Side-chain edits in a minibinder for the ferric uptake regulation protein

A tryptophan on a loop marked the binding site on the target, the bacterial ferric uptake regulation protein. The site also took in a helix bearing both hydrophobic and charged side chains, and an arginine-rich stretch near the start of the chain. All structures here were computer models, and the effects on binding were predicted from them rather than measured.

Target sequence: MADSHADEVAAIRARIRGTGLRSTSARIAVLQHLQAASAPLTHAEIATELVPQGFDKATVYRNLIDLTDAGIVSRSELGDHVWRFEVRGEGAGHDGEHPHFVCVSCGSVTCLGDVKITPTKKKEWADIADISEVLLKGHCVNCA

Starting binder sequence: NEEEREYDAAMERFDRQFDREAAEQEEAAVAAGDFDAFARLYRRYKRRFFRRVERRMRRRRGQ

Predicted complex (target, then binder):
Amino acid sequence: MADSHADEVAAIRARIRGTGLRSTSARIAVLQHLQAASAPLTHAEIATELVPQGFDKATVYRNLIDLTDAGIVSRSELGDHVWRFEVRGEGAGHDGEHPHFVCVSCGSVTCLGDVKITPTKKKEWADIADISEVLLKGHCVNCA
Amino acid sequence: NEEEREYDAAMERFDRQFDREAAEQEEAAVAAGDFDAFARLYRRYKRRFFRRVERRMRRRRGQ
């Protein structure tokens, strides 16, 4: 019988090693935390979760930088001048970026992985070469 | 094995040397919450250090 729980850790190790990085416990911990998150996290939020587990803040920052430079983690800015990190989407032929929704009242962030924005042949889009990010702002159900 | 141990020893020296040379600037960047400043310092030092390690390993193989 296949053991699906052990497959997650092995997949994380393989992904890290596939970029040429060593799969240290700190790198695995950062990536596991980002995979479990429901939204992109700031470096401070990541440190808040990992420092009590025994990793110092500088170690967390170094690994965020290394994982981002390796292409495993993507960095985004959601209109508040603060960098946020998430596991980069993968799979052949997939969009690299997905839209994010931000509640303007409470600041909650939702990843909209099932939503696609497709430009039409309208002339308003004629001068746009590509779209690198899509950010939707509004009110969540709790703030509506 | 011995190649893994040699690489791990280089990584330990990197951590010790980075802390020693960058500690003041690193502490200021972390305290200020200036992640971009930290990233610039870390990337610069990493490139310098691993170029040095790579040159040493190439020389050992070339003999």

The 63-residue binder met the target with two helices. Each candidate carried one edit to the working design, the best sequence up to that point, and was compared with it. Only improvements were carried forward.

The first candidate carried F35V, in the binder's second helix. The phenylalanine had rested against target H43, Y61, I65 and F85. The edit was predicted to leave the binder holding the target less tightly. No reliable bound arrangement emerged, so the valine's contacts were unknown, but it was probably too short to cover the surface reached by the ring.

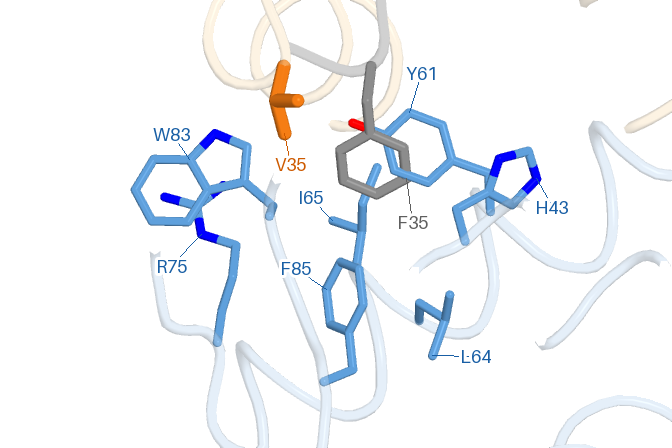
F35V, with the old side chain in gray, the new one in orange, and target residues including H43, Y61, I65 and F85 in blue. Dashes in these pictures mark polar contacts in a single prediction; the discussion ignores those that don't recur across predictions.

Y42F removed the hydroxyl from a second-helix tyrosine that lay against target R62, I65 and D66 and hydrogen-bonded to D66. With this edit in place, the binder was expected to bind about as well as before. Phenylalanine kept the packing without the hydrogen bond, and binder D8 gained contact with target R22. The hydroxyl appeared to add little.

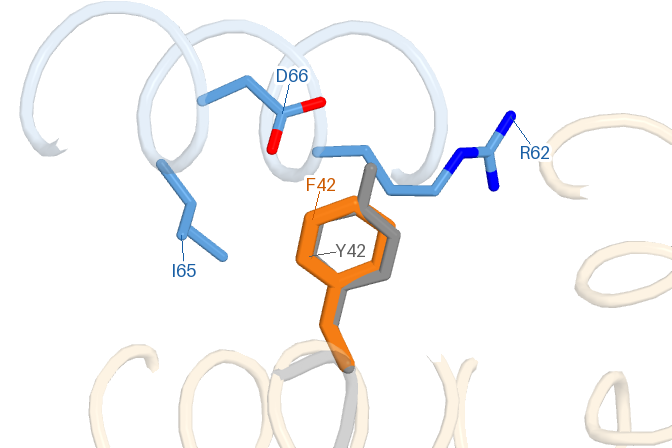
Y42F beside target R62, I65 and D66.

V30W enlarged a first-helix valine that touched target K57 and Y61. In the prediction, complex formation was essentially unaffected. The tryptophan lay against target H43 and Y61, the binder shifted its position, and binder E4 formed a salt bridge with target R17. The extra bulk seemed to trade one set of contacts for another of similar worth.

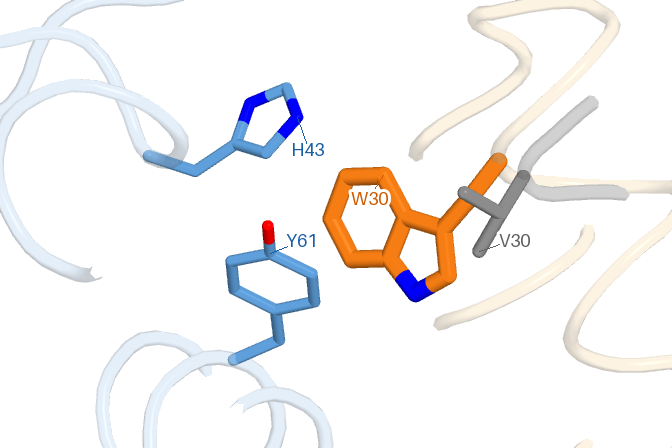
V30W near target H43 and Y61, with the old binder superimposed on the new pose.

D36P replaced an aspartate, early in the second helix, that made a salt bridge with target R75 and a hydrogen bond to target W83. Predicted affinity rose sharply, and this candidate became the working design. The proline settled against W83, binder A39 also reached that tryptophan, binder K46 gained a salt bridge with target D69, and binder D8 touched target R22. A nonpolar ring may have suited the indole better than a carboxylate, which is costly to strip of water. Proline is also well tolerated near the start of a helix and may have steadied it.

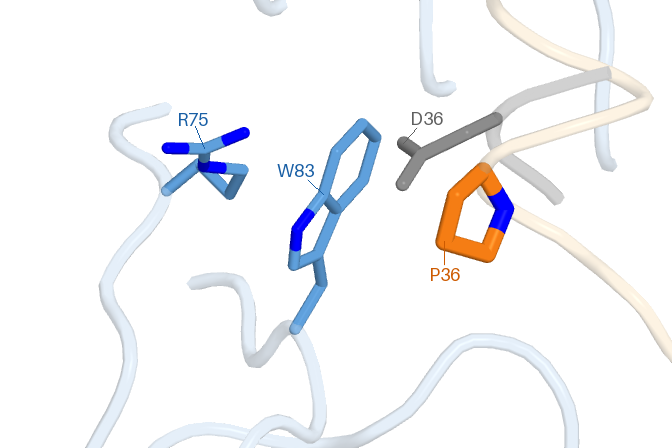
D36P beside target R75 and W83.

E4Q neutralized a glutamate near the beginning of the first helix that had no lasting contact with the target. Computed binding strength was higher than for the working design, and the edit was kept alongside D36P. The glutamine hydrogen-bonded to the backbone of target G20, in a loop. An amide can donate a hydrogen bond where a carboxylate cannot, which plausibly explained the gain.

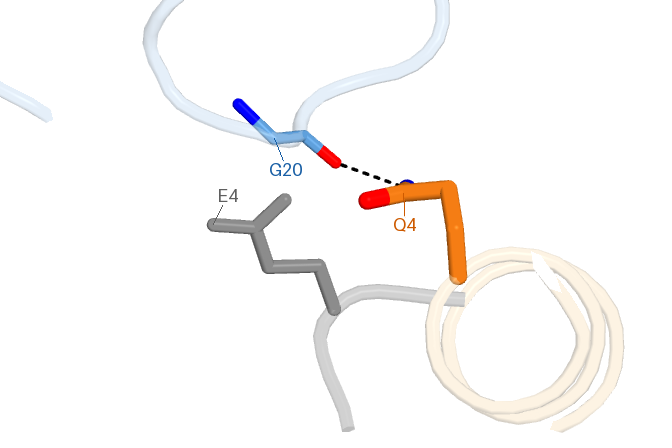
E4Q beside target G20.

E12W put tryptophan in place of a first-helix glutamate that by then formed a salt bridge with target R22. The change greatly decreased the binder's predicted affinity. The variant could not be placed on the target with confidence. Loss of the charge pair was a likely contributor in this setting, although the part played by the bulky ring remained uncertain.

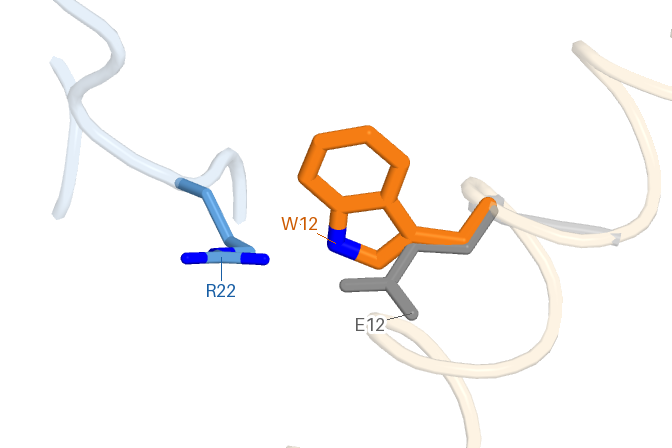
E12W near target R22, with the variant superimposed on the earlier design's pose.

A39S added a hydroxyl to a second-helix alanine tucked against target I65 and W83. The edit was predicted to leave the binder far less tightly bound. Serine touched I65 but no longer W83, and binder Q4 lost its hydrogen bond to target G20, although binder F38 gained contact with target A58. A polar group was probably ill suited to this close hydrophobic fit.

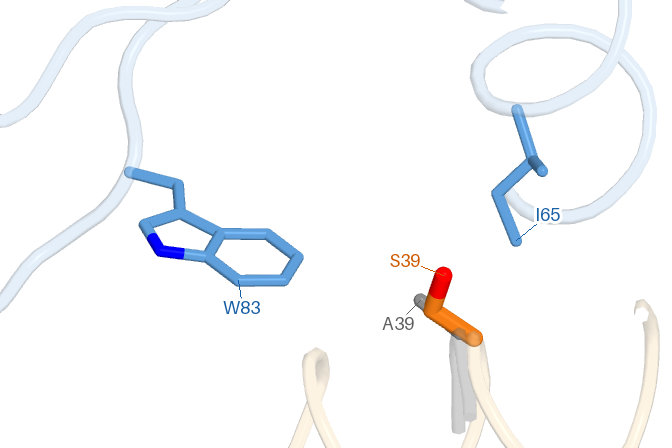
A39S beside target I65 and W83.

E26Q took the charge from a first-helix glutamate that touched target A58 and paired with target R62. With glutamine there, modelled binding was about the same. The A58 contact survived, the salt bridge disappeared, and binder F38 also met A58. The bridge seemed dispensable, perhaps because binder D19 offered R62 another acidic partner.

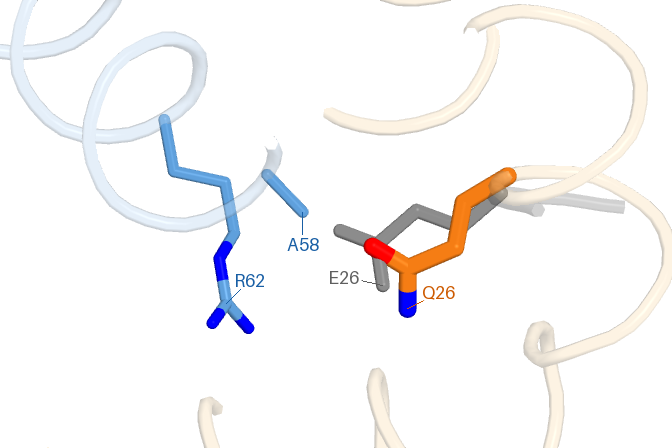
E26Q beside target A58 and R62.

E12A cut the glutamate paired with target R22 down to a methyl group. The edit was predicted to disfavor complex formation. Alanine made no persistent contact with the target. Because no bulk had been added, the result suggested that the glutamate's interaction with R22 was itself useful to this working design.

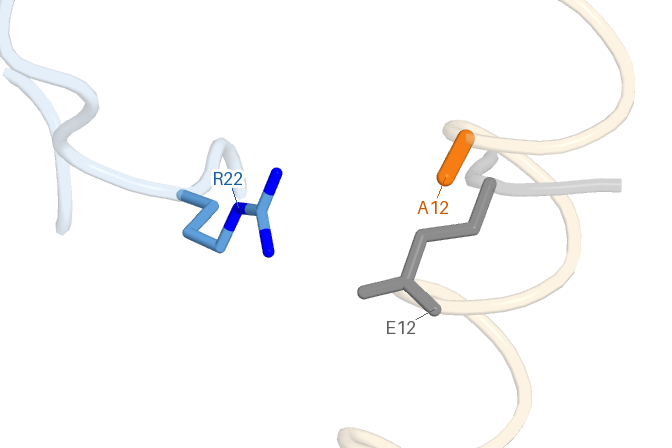
E12A near target R22.

R43E reversed the charge of a second-helix arginine that lay along target I65 and formed a salt bridge with target D69. Predicted affinity fell steeply. No dependable model of the complex was obtained. A glutamate here would presumably have faced the like charge of D69, turning attraction into repulsion, while offering a shorter chain to I65.

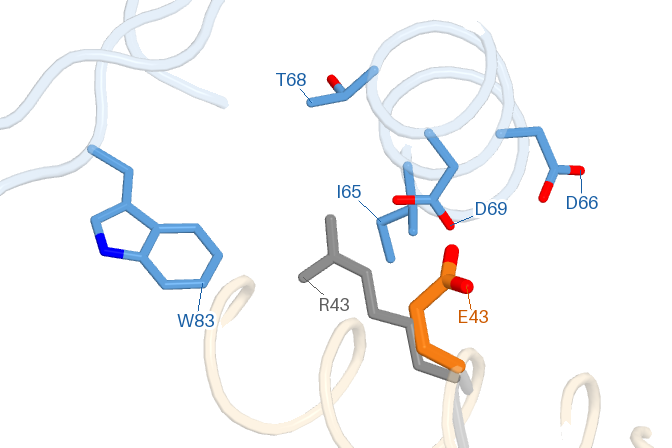
R43E near target I65, D66, T68, D69 and W83, with the variant superimposed on the earlier design's pose.

F35N placed a small amide where the binder's phenylalanine now contacted target H43, Y61, L64, I65, W83 and F85. Computed binding strength was far below that of the working design. As with valine, the bound arrangement was uncertain. Both results pointed to a need for a large nonpolar side chain on this largely aromatic and aliphatic patch, and asparagine supplied neither size nor hydrophobicity.

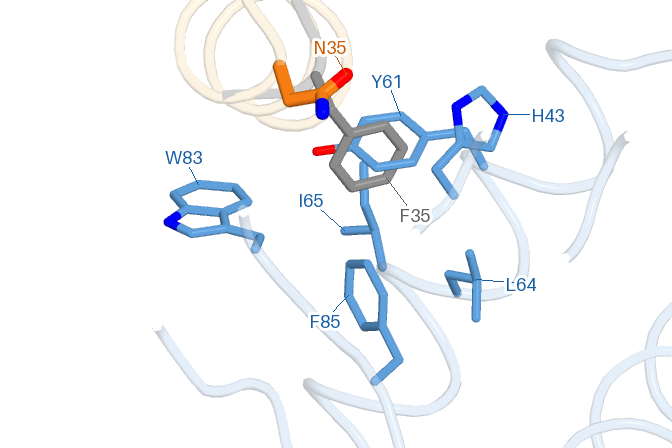
F35N among target H43, Y61, L64, I65, W83 and F85.

Q4R exchanged the glutamine bonded to the backbone of target G20 for arginine. The change decreased the binder's predicted affinity. Arginine only grazed G20, and the hydrogen bond was gone. Although arginine is also a donor, its length may have spoiled the geometry, and its charge may have been unwelcome near target R17 and R22.

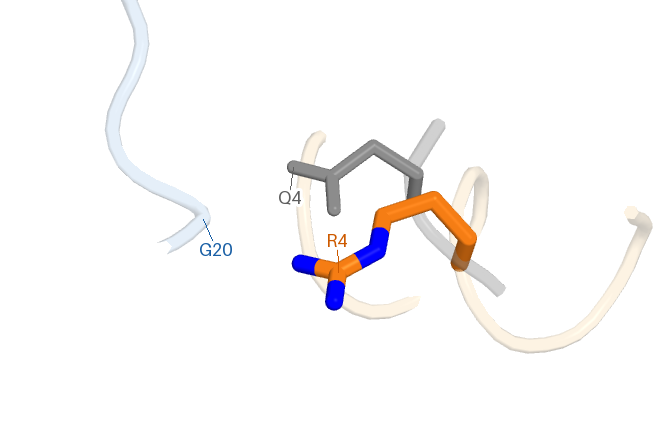
Q4R near target G20.

M11E introduced an acid in place of a first-helix methionine that only brushed target R27 and D66. The edit was predicted to leave the binder more tightly bound, and it joined D36P and E4Q in the working design. The glutamate formed salt bridges with target R22 and R27, lay against R22 and hydrogen-bonded to its backbone. Along the same helix, binder Q4 met target R17, while binder D8 and D15 paired with target R17 and R22, respectively. Matching this basic region apparently outweighed the cost of approaching the negative charge of target D66.

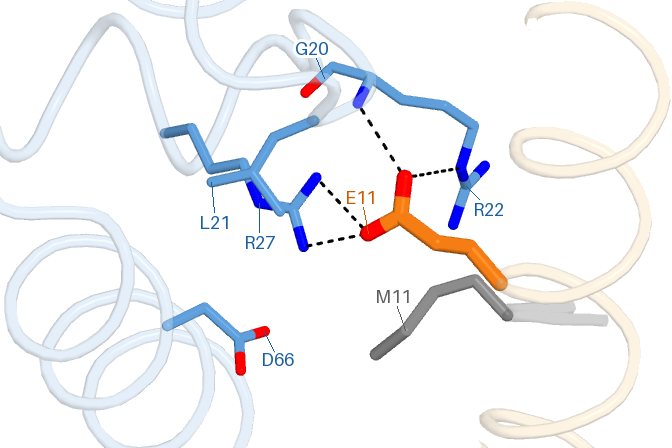
M11E among target G20, L21, R22, R27 and D66.

R43E was then made in the new working design, where the arginine still touched target I65 and paired with D69. With the charge reversed, the binder was expected to bind much worse. Again it had no trustworthy placement on the target. The added salt bridges on the first helix seemed unable to offset a charge mismatch on the second.

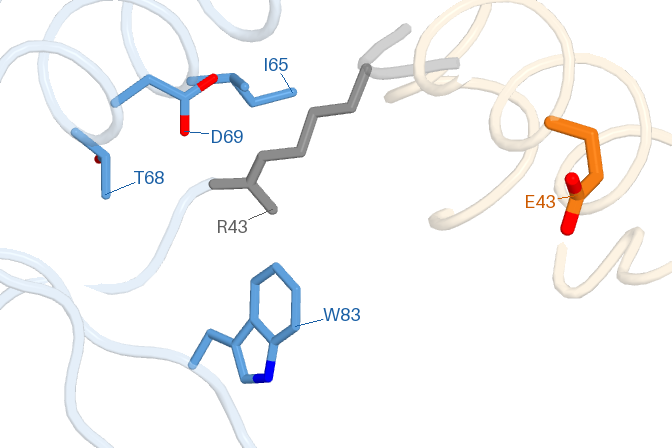
R43E near target I65, T68, D69 and W83, with the variant superimposed on the earlier design's pose.

E12Q substituted an amide for the glutamate that both lay against target R22 and formed a salt bridge with it. Predicted complex formation was largely unaffected. Glutamine kept the packing, but the bridges to R22 from binder positions 12 and 15 were lost. With binder E11 now engaging that arginine, these further charges were plausibly redundant.

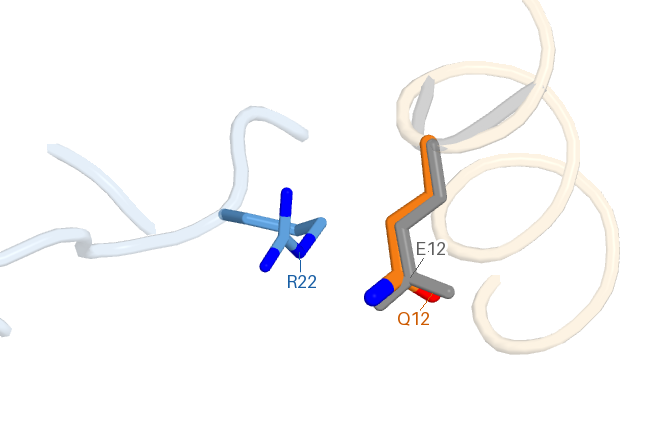
E12Q beside target R22.

D8Q replaced a first-helix aspartate that paired with target R17 and touched target R22. Predicted affinity stayed about the same. Glutamine retained the R22 contact but not the salt bridge. Binder Q4 also lost its contact with target R17 and its hydrogen bond to G20, and binder E11 no longer packed against R22. The contacts did not explain why these losses cost so little.

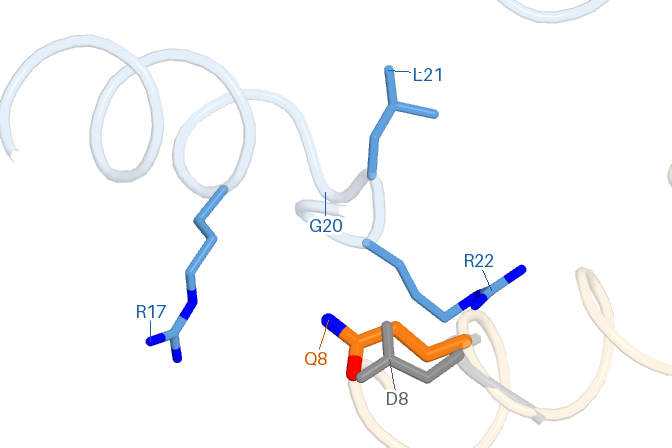
D8Q near target R17, G20, L21 and R22.

K46R preserved the charge of a second-helix lysine that bridged to target D66 and D69. Computed binding strength was roughly level with that of the working design. Arginine lay against D66 and kept that salt bridge, but gave up D69 and came near the positive charge of target R27. The added packing may have balanced those drawbacks.

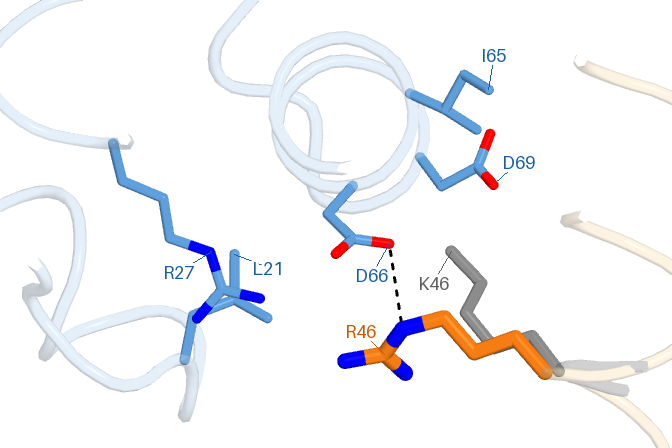
K46R among target L21, R27, I65, D66 and D69.

E12W was made again, this time next to binder E11, removing the glutamate that lay against and paired with target R22. The change did not appreciably alter the binder's predicted affinity. Tryptophan made only glancing contact with R22. The same edit had been very costly while position 11 was methionine, which suggested that E11 had taken over the task of holding the arginine.

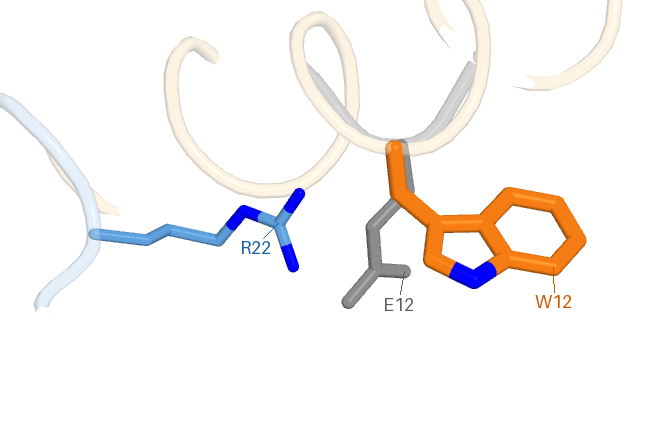
E12W near target R22.

E11I put a branched hydrocarbon in place of the glutamate that bridged to target R22 and R27 and hydrogen-bonded to the R22 backbone. The edit was predicted to leave the binder holding the target much less tightly. Isoleucine found no stable contact, binder Q4 lost its packing with target R17 and its bond to G20, and binder D8 lost its bridge to R17. Like methionine, isoleucine could not pair with the arginines, and the neighboring contacts appeared to rely partly on that anchor.

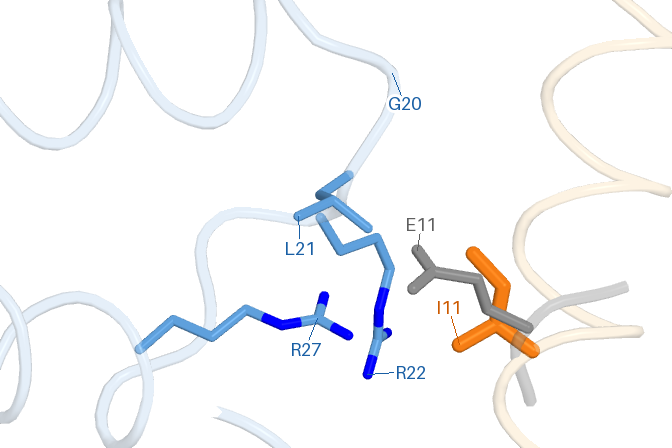
E11I near target G20, L21, R22 and R27.

The best design overall combined E4Q, M11E and D36P, and it was predicted to bind far better than the starting binder.

Final binder sequence: NEEQREYDAAEERFDRQFDREAAEQEEAAVAAGDFPAFARLYRRYKRRFFRRVERRMRRRRGQ

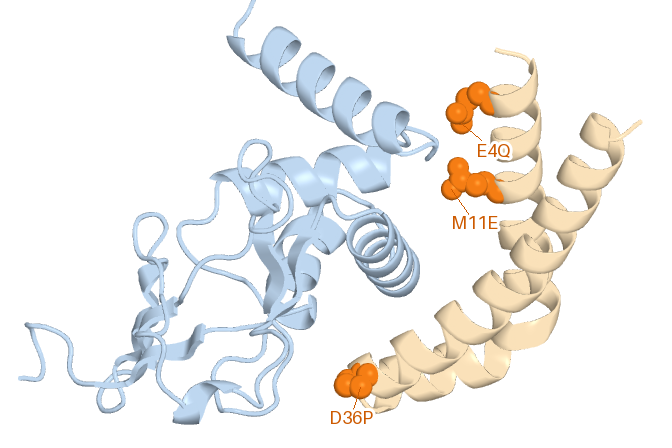
The whole final complex, with the target in pale blue, the binder in pale orange, and the side chains changed by E4Q, M11E and D36P as orange spheres.

Taken together, the predictions favored a binder whose second helix covered the target's hydrophobic patch around Y61, I65, W83 and F85. This called for a large nonpolar ring at binder position 35, proline at 36 and a small nonpolar alanine at 39. Beside them, a ring at 42 served with or without its hydroxyl, and positive side chains faced target D66 and D69, with arginine at 43 and either lysine or arginine at 46.

On the first helix, the predictions favored glutamate at binder position 11 to engage target R22 and R27, and glutamine at 4 to reach the backbone of target G20. Once E11 was present, binder positions 8 and 12 could each give up their charge, and positions 26 and 30 had tolerated an edit even earlier. The changes to avoid were a small or polar residue at 35, a hydroxyl at 39, an acid at 43, arginine at 4, a hydrophobic residue at 11, and removal of the acid at 12 when there was none at 11.